# Shaping a nanobody against Nmul_A0195

The starting design is a nanobody with no well-defined position on its target, the UPF0102 protein Nmul_A0195 of Nitrosospira multiformis. All structures and binding outcomes here come from computation, not measurement.

Target: MTLRLKGNQAERYAEAFLAGHRLVLVQRNYRCRFGEIDLIMRDGETLVFVEVRMRTNRNFGDAGSSITLSKQRKVVRAARHYLLSLRTEPCCRFDAVLLSGNEGRDIEWIRNAFDVNYS

Starting nanobody: QLQLVESGGGLVQAGGSMRLSCAASGTISGYVMGWHRQAPGKQRELVARIYEDDTYYDDSVKGRFTISRDNTKNTVYLQMNSLKVEDTAVYYCAARDRERITELPQSEAYWGQGTQVTVSS

Residues are numbered sequentially along each chain, not by an antibody scheme. Each candidate makes swaps in the reference, the best nanobody so far, and they carry forward only if it becomes the new reference.

## 1. R49P

What does R49P do in CDR2, where Arg49 has no assignable partner?

It is predicted to be harmful. The nanobody remains unplaced, so contacts offer no explanation.

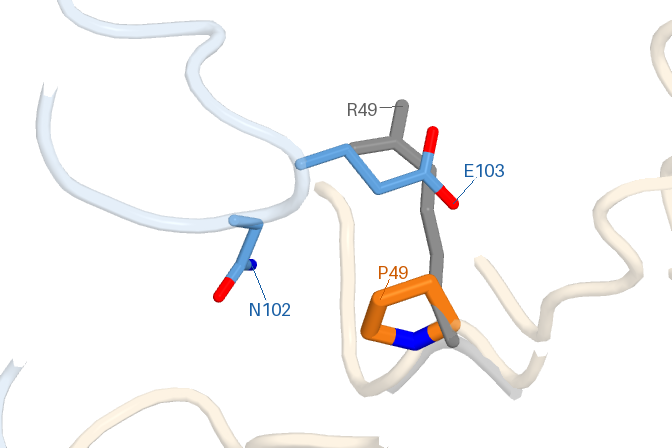
R49P is overlaid near target Asn102 and Glu103, with the old side chain gray, the new one orange and target residues blue. Throughout, dashed lines are the polar contacts of just the one model drawn; the text counts only contacts that most of the models share.

## 2. V32M and I101H

Val32 in CDR1 and Ile101 in CDR3 have no defined contacts. How do V32M and I101H fare?

The pair is predicted to destabilize the complex. No clear binding position emerges, and either swap could be responsible.

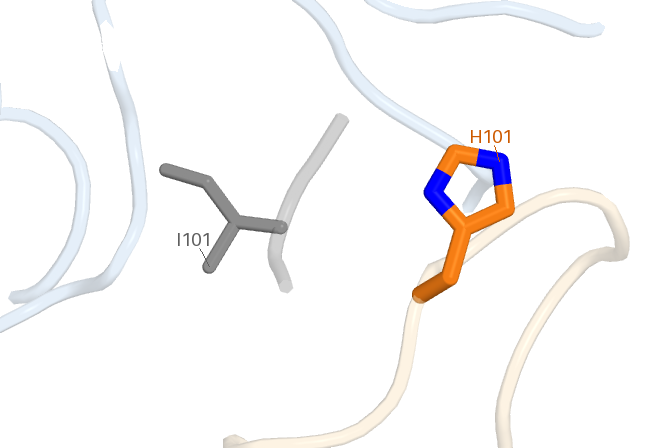
I101H is overlaid, with no target residue near enough to draw.

## 3. V32A, E103L and P105G

What if V32A accompanies E103L and P105G in CDR3, all at sites with undefined contacts?

The predicted effect is harmful, and placement stays uncertain. Glycine in place of proline may loosen the loop.

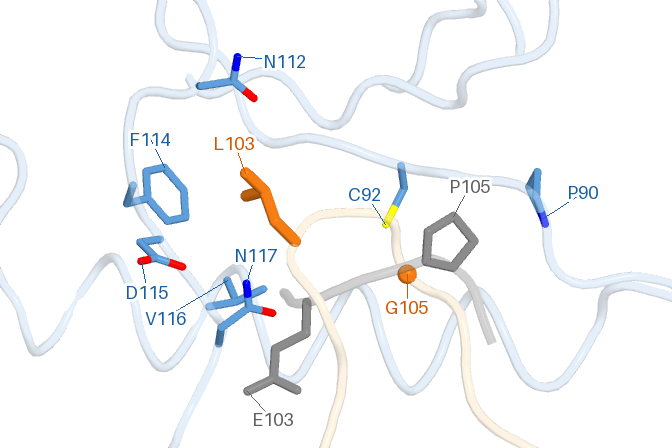
P105G and E103L are overlaid near target Pro90, Cys92, Phe114 and Val116.

## 4. T102D and P105R

Neither Thr102 nor Pro105 in CDR3 has a reliable partner. What follows from adding charges with T102D and P105R?

This candidate is predicted to destabilize the complex, with no dependable interface to show why.

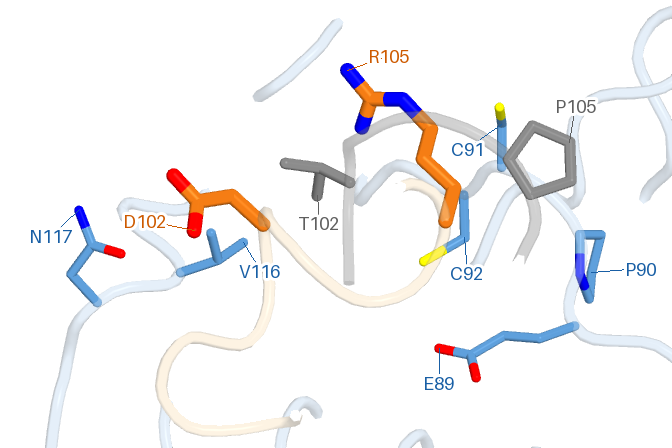
T102D and P105R appear with target Glu89, Pro90, Cys91 and Cys92.

## 5. R100N

What happens when R100N shortens and neutralizes CDR3's Arg100, whose contacts are also undefined?

The swap is predicted to be helpful and gives a new reference. The nanobody now settles onto the target, though its Asn100 only grazes target Asn117. That contact explains little, so shedding arginine's bulk or charge may matter more.

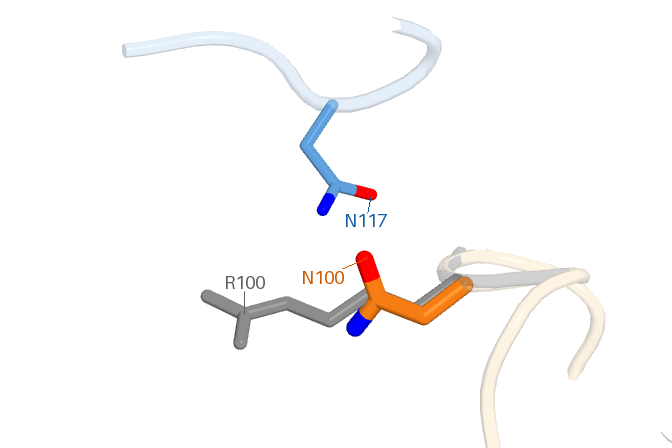
R100N is shown beside target Asn117.

## 6. R98W and A109E

In CDR3, Arg98 hydrogen-bonds to the target's Arg80 backbone, lies against its Leu83 and Glu89, and forms a salt bridge with that glutamate. Binder Ala109 has no consistent contact. How do R98W and A109E compare?

Together they are predicted to stabilize the complex, and both carry forward. Trp98 covers target Arg80, Leu83, Leu84 and Glu89, hydrogen-bonding to the last. Target Glu89 also gains a salt bridge from binder Arg49 and packing from Leu104, while binder Val32 leaves target Leu84 and Asp54 loses its bridge to target Arg33.

The broad ring plausibly suits the helix's nonpolar surface, whereas the new Glu109 puts a like charge near target Glu89. Neither swap is tested alone.

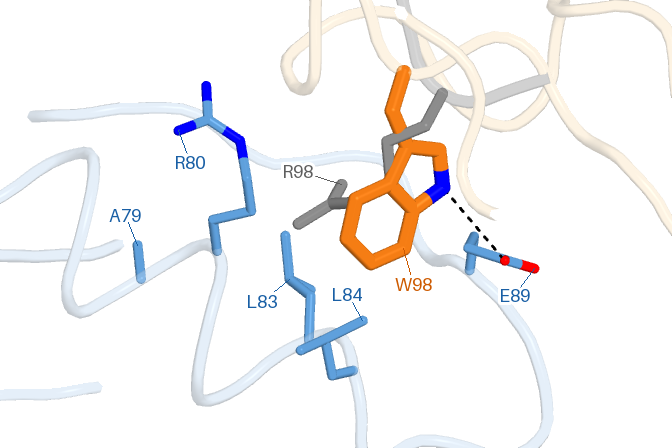
R98W is shown among target Arg80, Leu83, Leu84 and Glu89.

## 7. Y51F, W98Y and P105G

CDR2's Tyr51 rests on target Arg80, binder Trp98 spans the helix and target Glu89, and binder Pro105 meets target Pro90 and Cys91. What comes of Y51F, W98Y and P105G?

They are predicted to destabilize the complex greatly, and the nanobody loses its defined position. A missing hydroxyl, a smaller ring and a looser loop could each contribute.

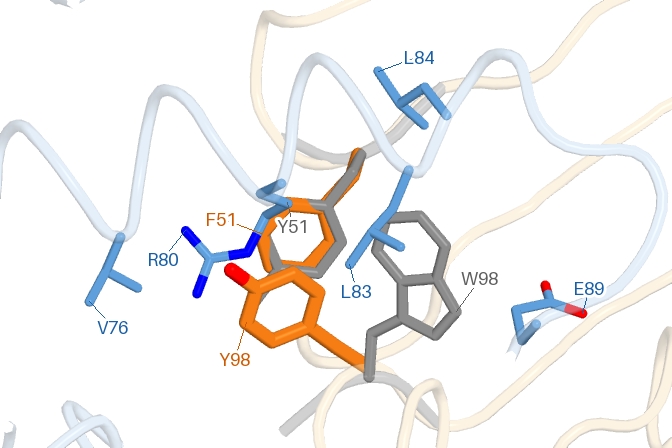
W98Y and Y51F are overlaid near target Arg80, Leu83, Leu84 and Glu89.

## 8. D97N, E103N and E108R

CDR3's Asp97, Glu103 and Glu108 make no lasting target contact. What is the effect of D97N, E103N and E108R?

The trio is predicted to be helpful and enters the reference. Asn103 merely brushes target Cys91, and the other two stay clear. Elsewhere, binder Thr102 gains a backbone-to-backbone hydrogen bond with target Cys92, Val32 returns to target Leu84, and Pro105 reaches target Glu89. Removing negative charge may help CDR3 settle near that glutamate.

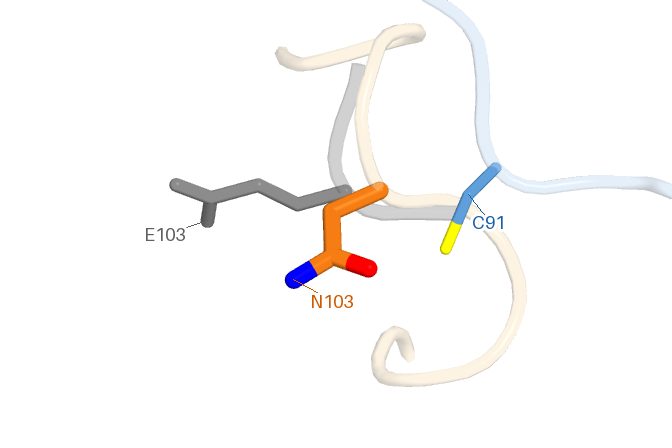
E103N appears next to target Cys91.

## 9. R96H, N100Y and L104W

Within CDR3, Arg96 forms a salt bridge with target Glu89, Leu104 leans on the same residue, and Asn100 skims target Asn117 and Tyr118. How do R96H, N100Y and L104W fare?

They are predicted to be very harmful, leaving no reliable placement. Histidine probably cannot sustain the salt bridge, and the two larger side chains may crowd the interface.

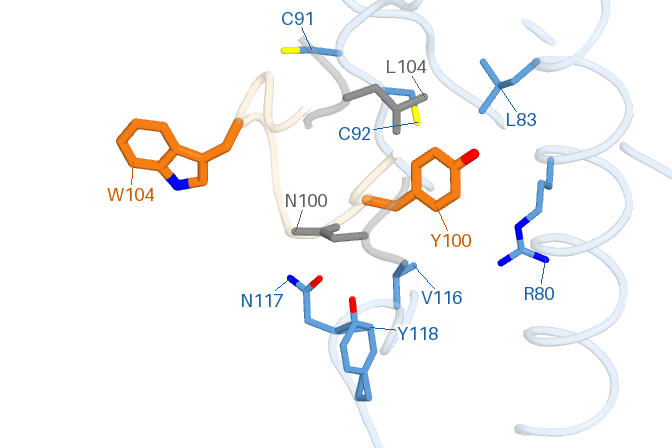
L104W and N100Y are overlaid near target Cys91, Cys92, Asn117 and Tyr118.

## 10. Y51Q and D54I

In CDR2, Tyr51 touches target Arg80, while Asp54 nestles against target Phe34, His81 and Leu84, hydrogen-bonding to the histidine. What do Y51Q and D54I do?

The pair is predicted to destabilize the complex. Gln51 hydrogen-bonds to target Arg80 and Ile54 reaches further along the helix, but the His81 bond disappears, as does binder Arg49's bond to the target Leu86 backbone. The added packing apparently does not compensate.

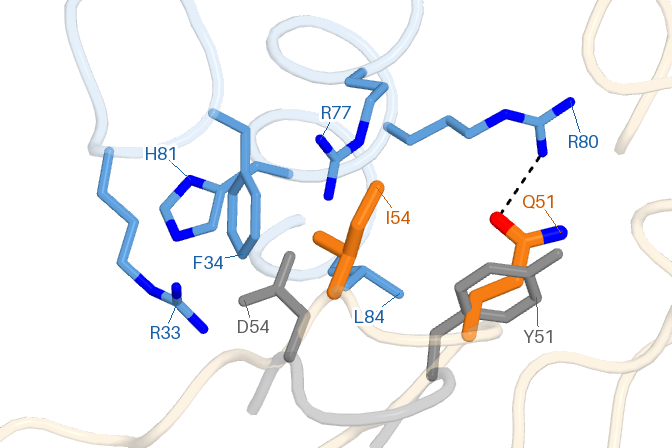
D54I and Y51Q are drawn with target Phe34, Arg77, Arg80, His81 and Leu84.

## 11. N100R, P105G and S107A

CDR3's Asn100 grazes target Asn117 and Tyr118, Pro105 lies along target Glu89 to Cys91, and Ser107 has no regular partner. What about N100R, P105G and S107A?

This combination is predicted to be harmful, despite a hydrogen bond from Arg100 to target Asn117 and new CDR2 salt bridges. Gly105 scarcely reaches the target loop. Lost proline packing and the return of arginine are both plausible causes.

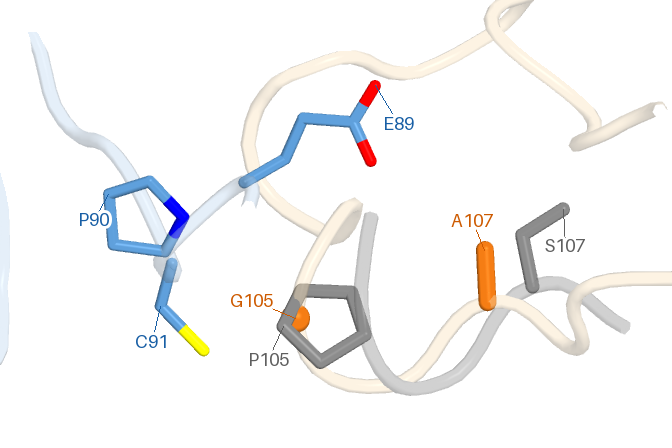
P105G and S107A appear with target Glu89, Pro90 and Cys91.

## 12. D54N and I101V

Binder Asp54 bonds to target His81, and binder Ile101 sits against target Leu83 and Phe94. How do D54N and I101V affect the complex?

They are predicted to destabilize it. Asn54 loses target His81. Val101 keeps its partners and adds target Arg80 and Cys92, but neighbouring Thr102 loses its backbone bond to target Cys92. These hydrogen bonds may matter more than extra contacts.

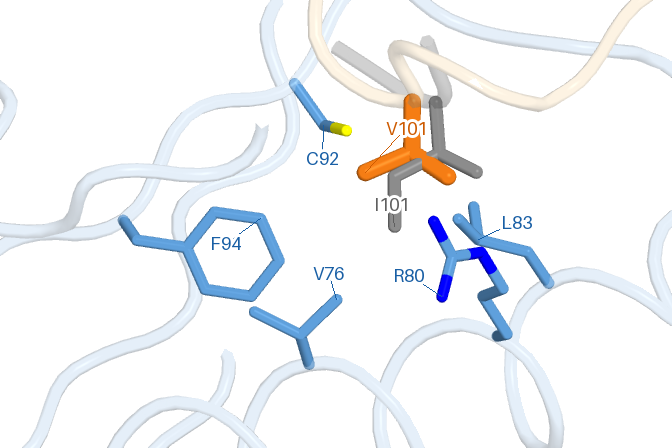
I101V is shown among target Arg80, Leu83, Cys92 and Phe94.

## 13. D54N and L104Y

With binder Asp54 on target His81 and binder Leu104 on target Glu89, what results from D54N and L104Y?

The prediction is a less stable complex. Asn54 retains only target Phe34, Tyr104 finds no steady partner, and binder Thr102 again loses its backbone bond. Both D54N candidates give up target His81, suggesting that it prefers aspartate, though neither isolates the swap.

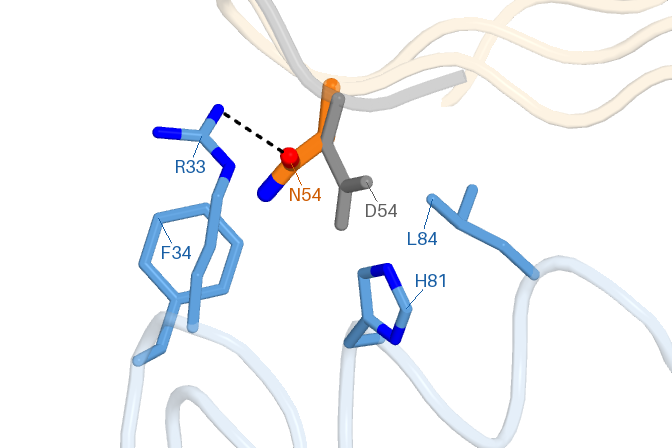
D54N is drawn with target Arg33, Phe34, His81 and Leu84.

## 14. V32A and Q106G

CDR1's Val32 touches target Leu84, while CDR3's Gln106 has no persistent contact. What does trimming them with V32A and Q106G do?

It is predicted to stabilize the complex, and this candidate becomes the reference. Neither new residue holds onto the target, but binder Asp53 gains a salt bridge to target Arg77 as Thr102 leaves target Val116. That bridge also forms in rejected candidates, so the contacts do not fully explain the gain.

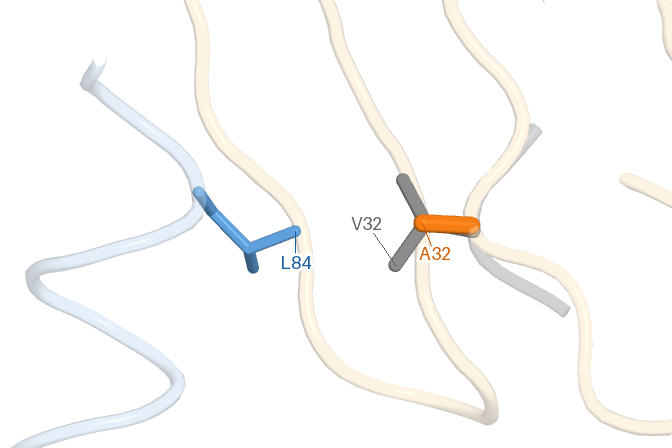
V32A is shown near target Leu84.

## 15. P105A and R108K

In CDR3, Pro105 rests along target Glu89 to Cys91, and Arg108 lacks a stable partner. How do P105A and R108K fare?

They are predicted to be harmful. Ala105 only skims that loop, and Lys108 stays unengaged. Proline's ring probably supplies both fit and stiffness.

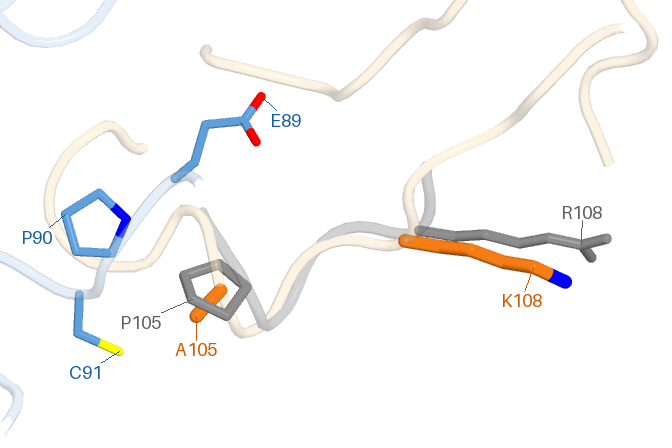
P105A and R108K appear with target Glu89, Pro90 and Cys91.

## 16. Y56L, R96N and T102F

CDR2's Tyr56 covers target Leu84 and Ser85, while CDR3's Arg96 pairs with target Glu89 and Thr102 with the target Cys92 backbone. What follows from Y56L, R96N and T102F?

A large destabilization is predicted, with no settled binding position. Asparagine cannot form the salt bridge, leucine may cover less helix, and phenylalanine may obstruct the backbone pairing.

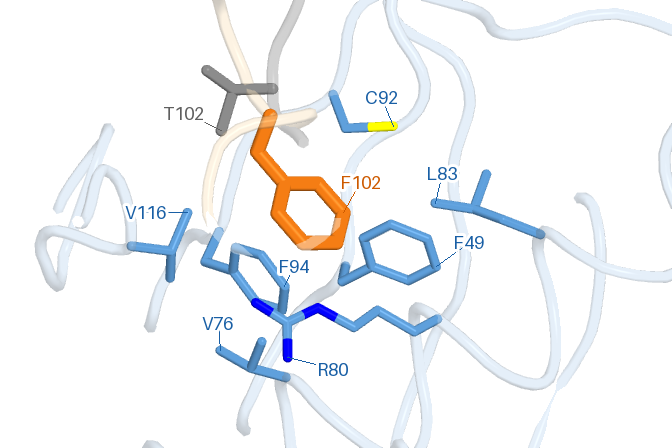
T102F is shown among target Leu83, Cys92, Phe94 and Val116.

## 17. W98S, L104K and P105K

CDR3's Trp98 lies across the target helix, while Leu104 and Pro105 meet the target loop around Glu89. What happens with W98S, L104K and P105K?

The set is predicted to be harmful. Ser98 hydrogen-bonds to target Arg80 and Glu89, Lys104 forms a salt bridge with that glutamate, and Lys105 has no steady contact. Binder Arg49 loses its own bridge, and Arg44 and Thr102 lose backbone bonds. The new polar contacts seem a poor trade for these and the lost ring packing.

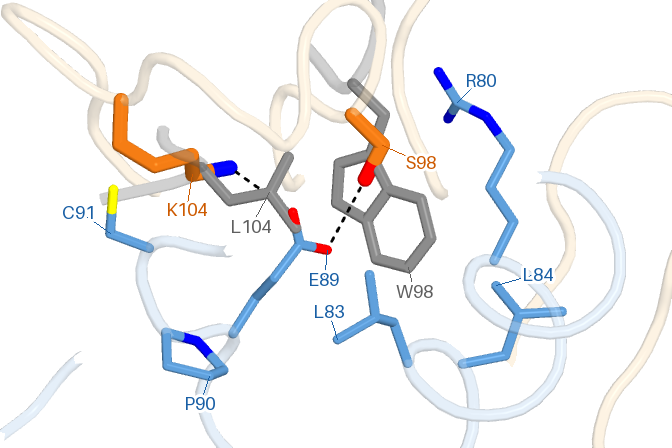
W98S and L104K are drawn with target Arg80, Leu83, Glu89 and Cys91.

## 18. D53G and D54P

In CDR2, Asp53 pairs with target Arg77 and Asp54 bonds to target His81. What do D53G and D54P bring?

They are predicted to be severely harmful, and the nanobody can no longer be placed reliably. Both carboxylates facing the basic helix are gone, and proline may distort the turn.

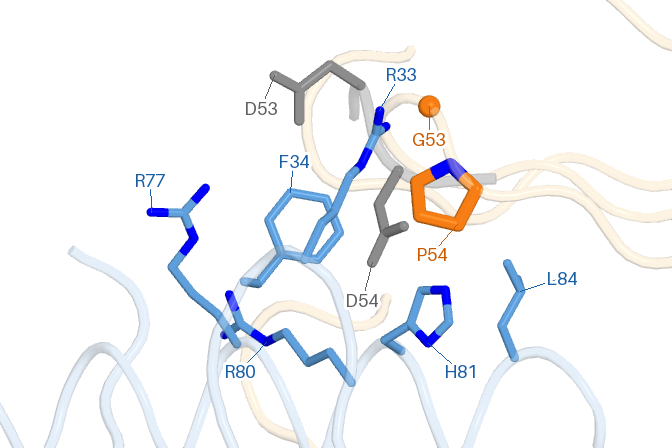
D54P and D53G appear with target Phe34, Arg77, His81 and Leu84.

## What this target wants

Candidate 14 is the best overall, carrying V32A, D97N, R98W, R100N, E103N, Q106G, E108R and A109E. It is predicted to form a far more stable complex than the starting design, with a well-defined interface.

Final nanobody: QLQLVESGGGLVQAGGSMRLSCAASGTISGYAMGWHRQAPGKQRELVARIYEDDTYYDDSVKGRFTISRDNTKNTVYLQMNSLKVEDTAVYYCAARNWENITNLPGSREYWGQGTQVTVSS

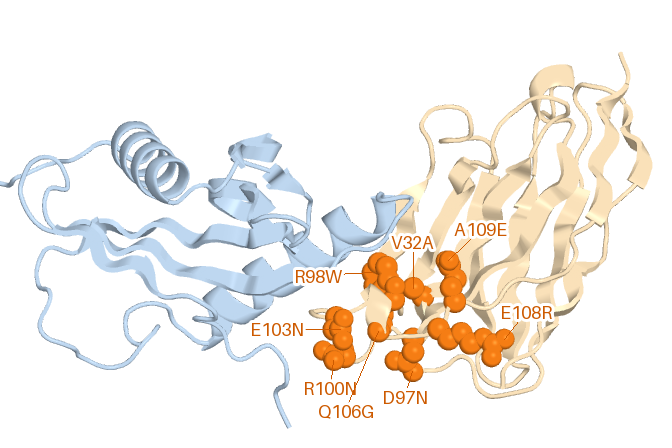
The final complex shows the target in pale blue and the binder in pale orange, with changed side chains as orange spheres.

Along the target helix, the predictions favor binder aspartates at 53 and 54 facing target Arg77 and His81. They also favor aromatic or nonpolar side chains, the binder's Tyr51, Tyr56, Trp98 and Ile101, over target Arg80, Leu83 and Leu84.

At the adjoining loop, they favor binder Arg49 and Arg96 pairing with target Glu89, with Arg49 also bonding to the target backbone. Binder Leu104 and a rigid Pro105 supply packing, and a compact Thr102 pairs backbones with target Cys92. At the margins, they favor asparagine over arginine at binder position 100 and, as a group, removal of the acids at 97, 103 and 108.

The predictions disfavor candidates that shrink Trp98, replace Pro105 or Arg96, neutralize Asp54, or put bulky rings at 102 or 104, even when new contacts appear. Most of these swaps come in groups, so the preference at each position remains an inference.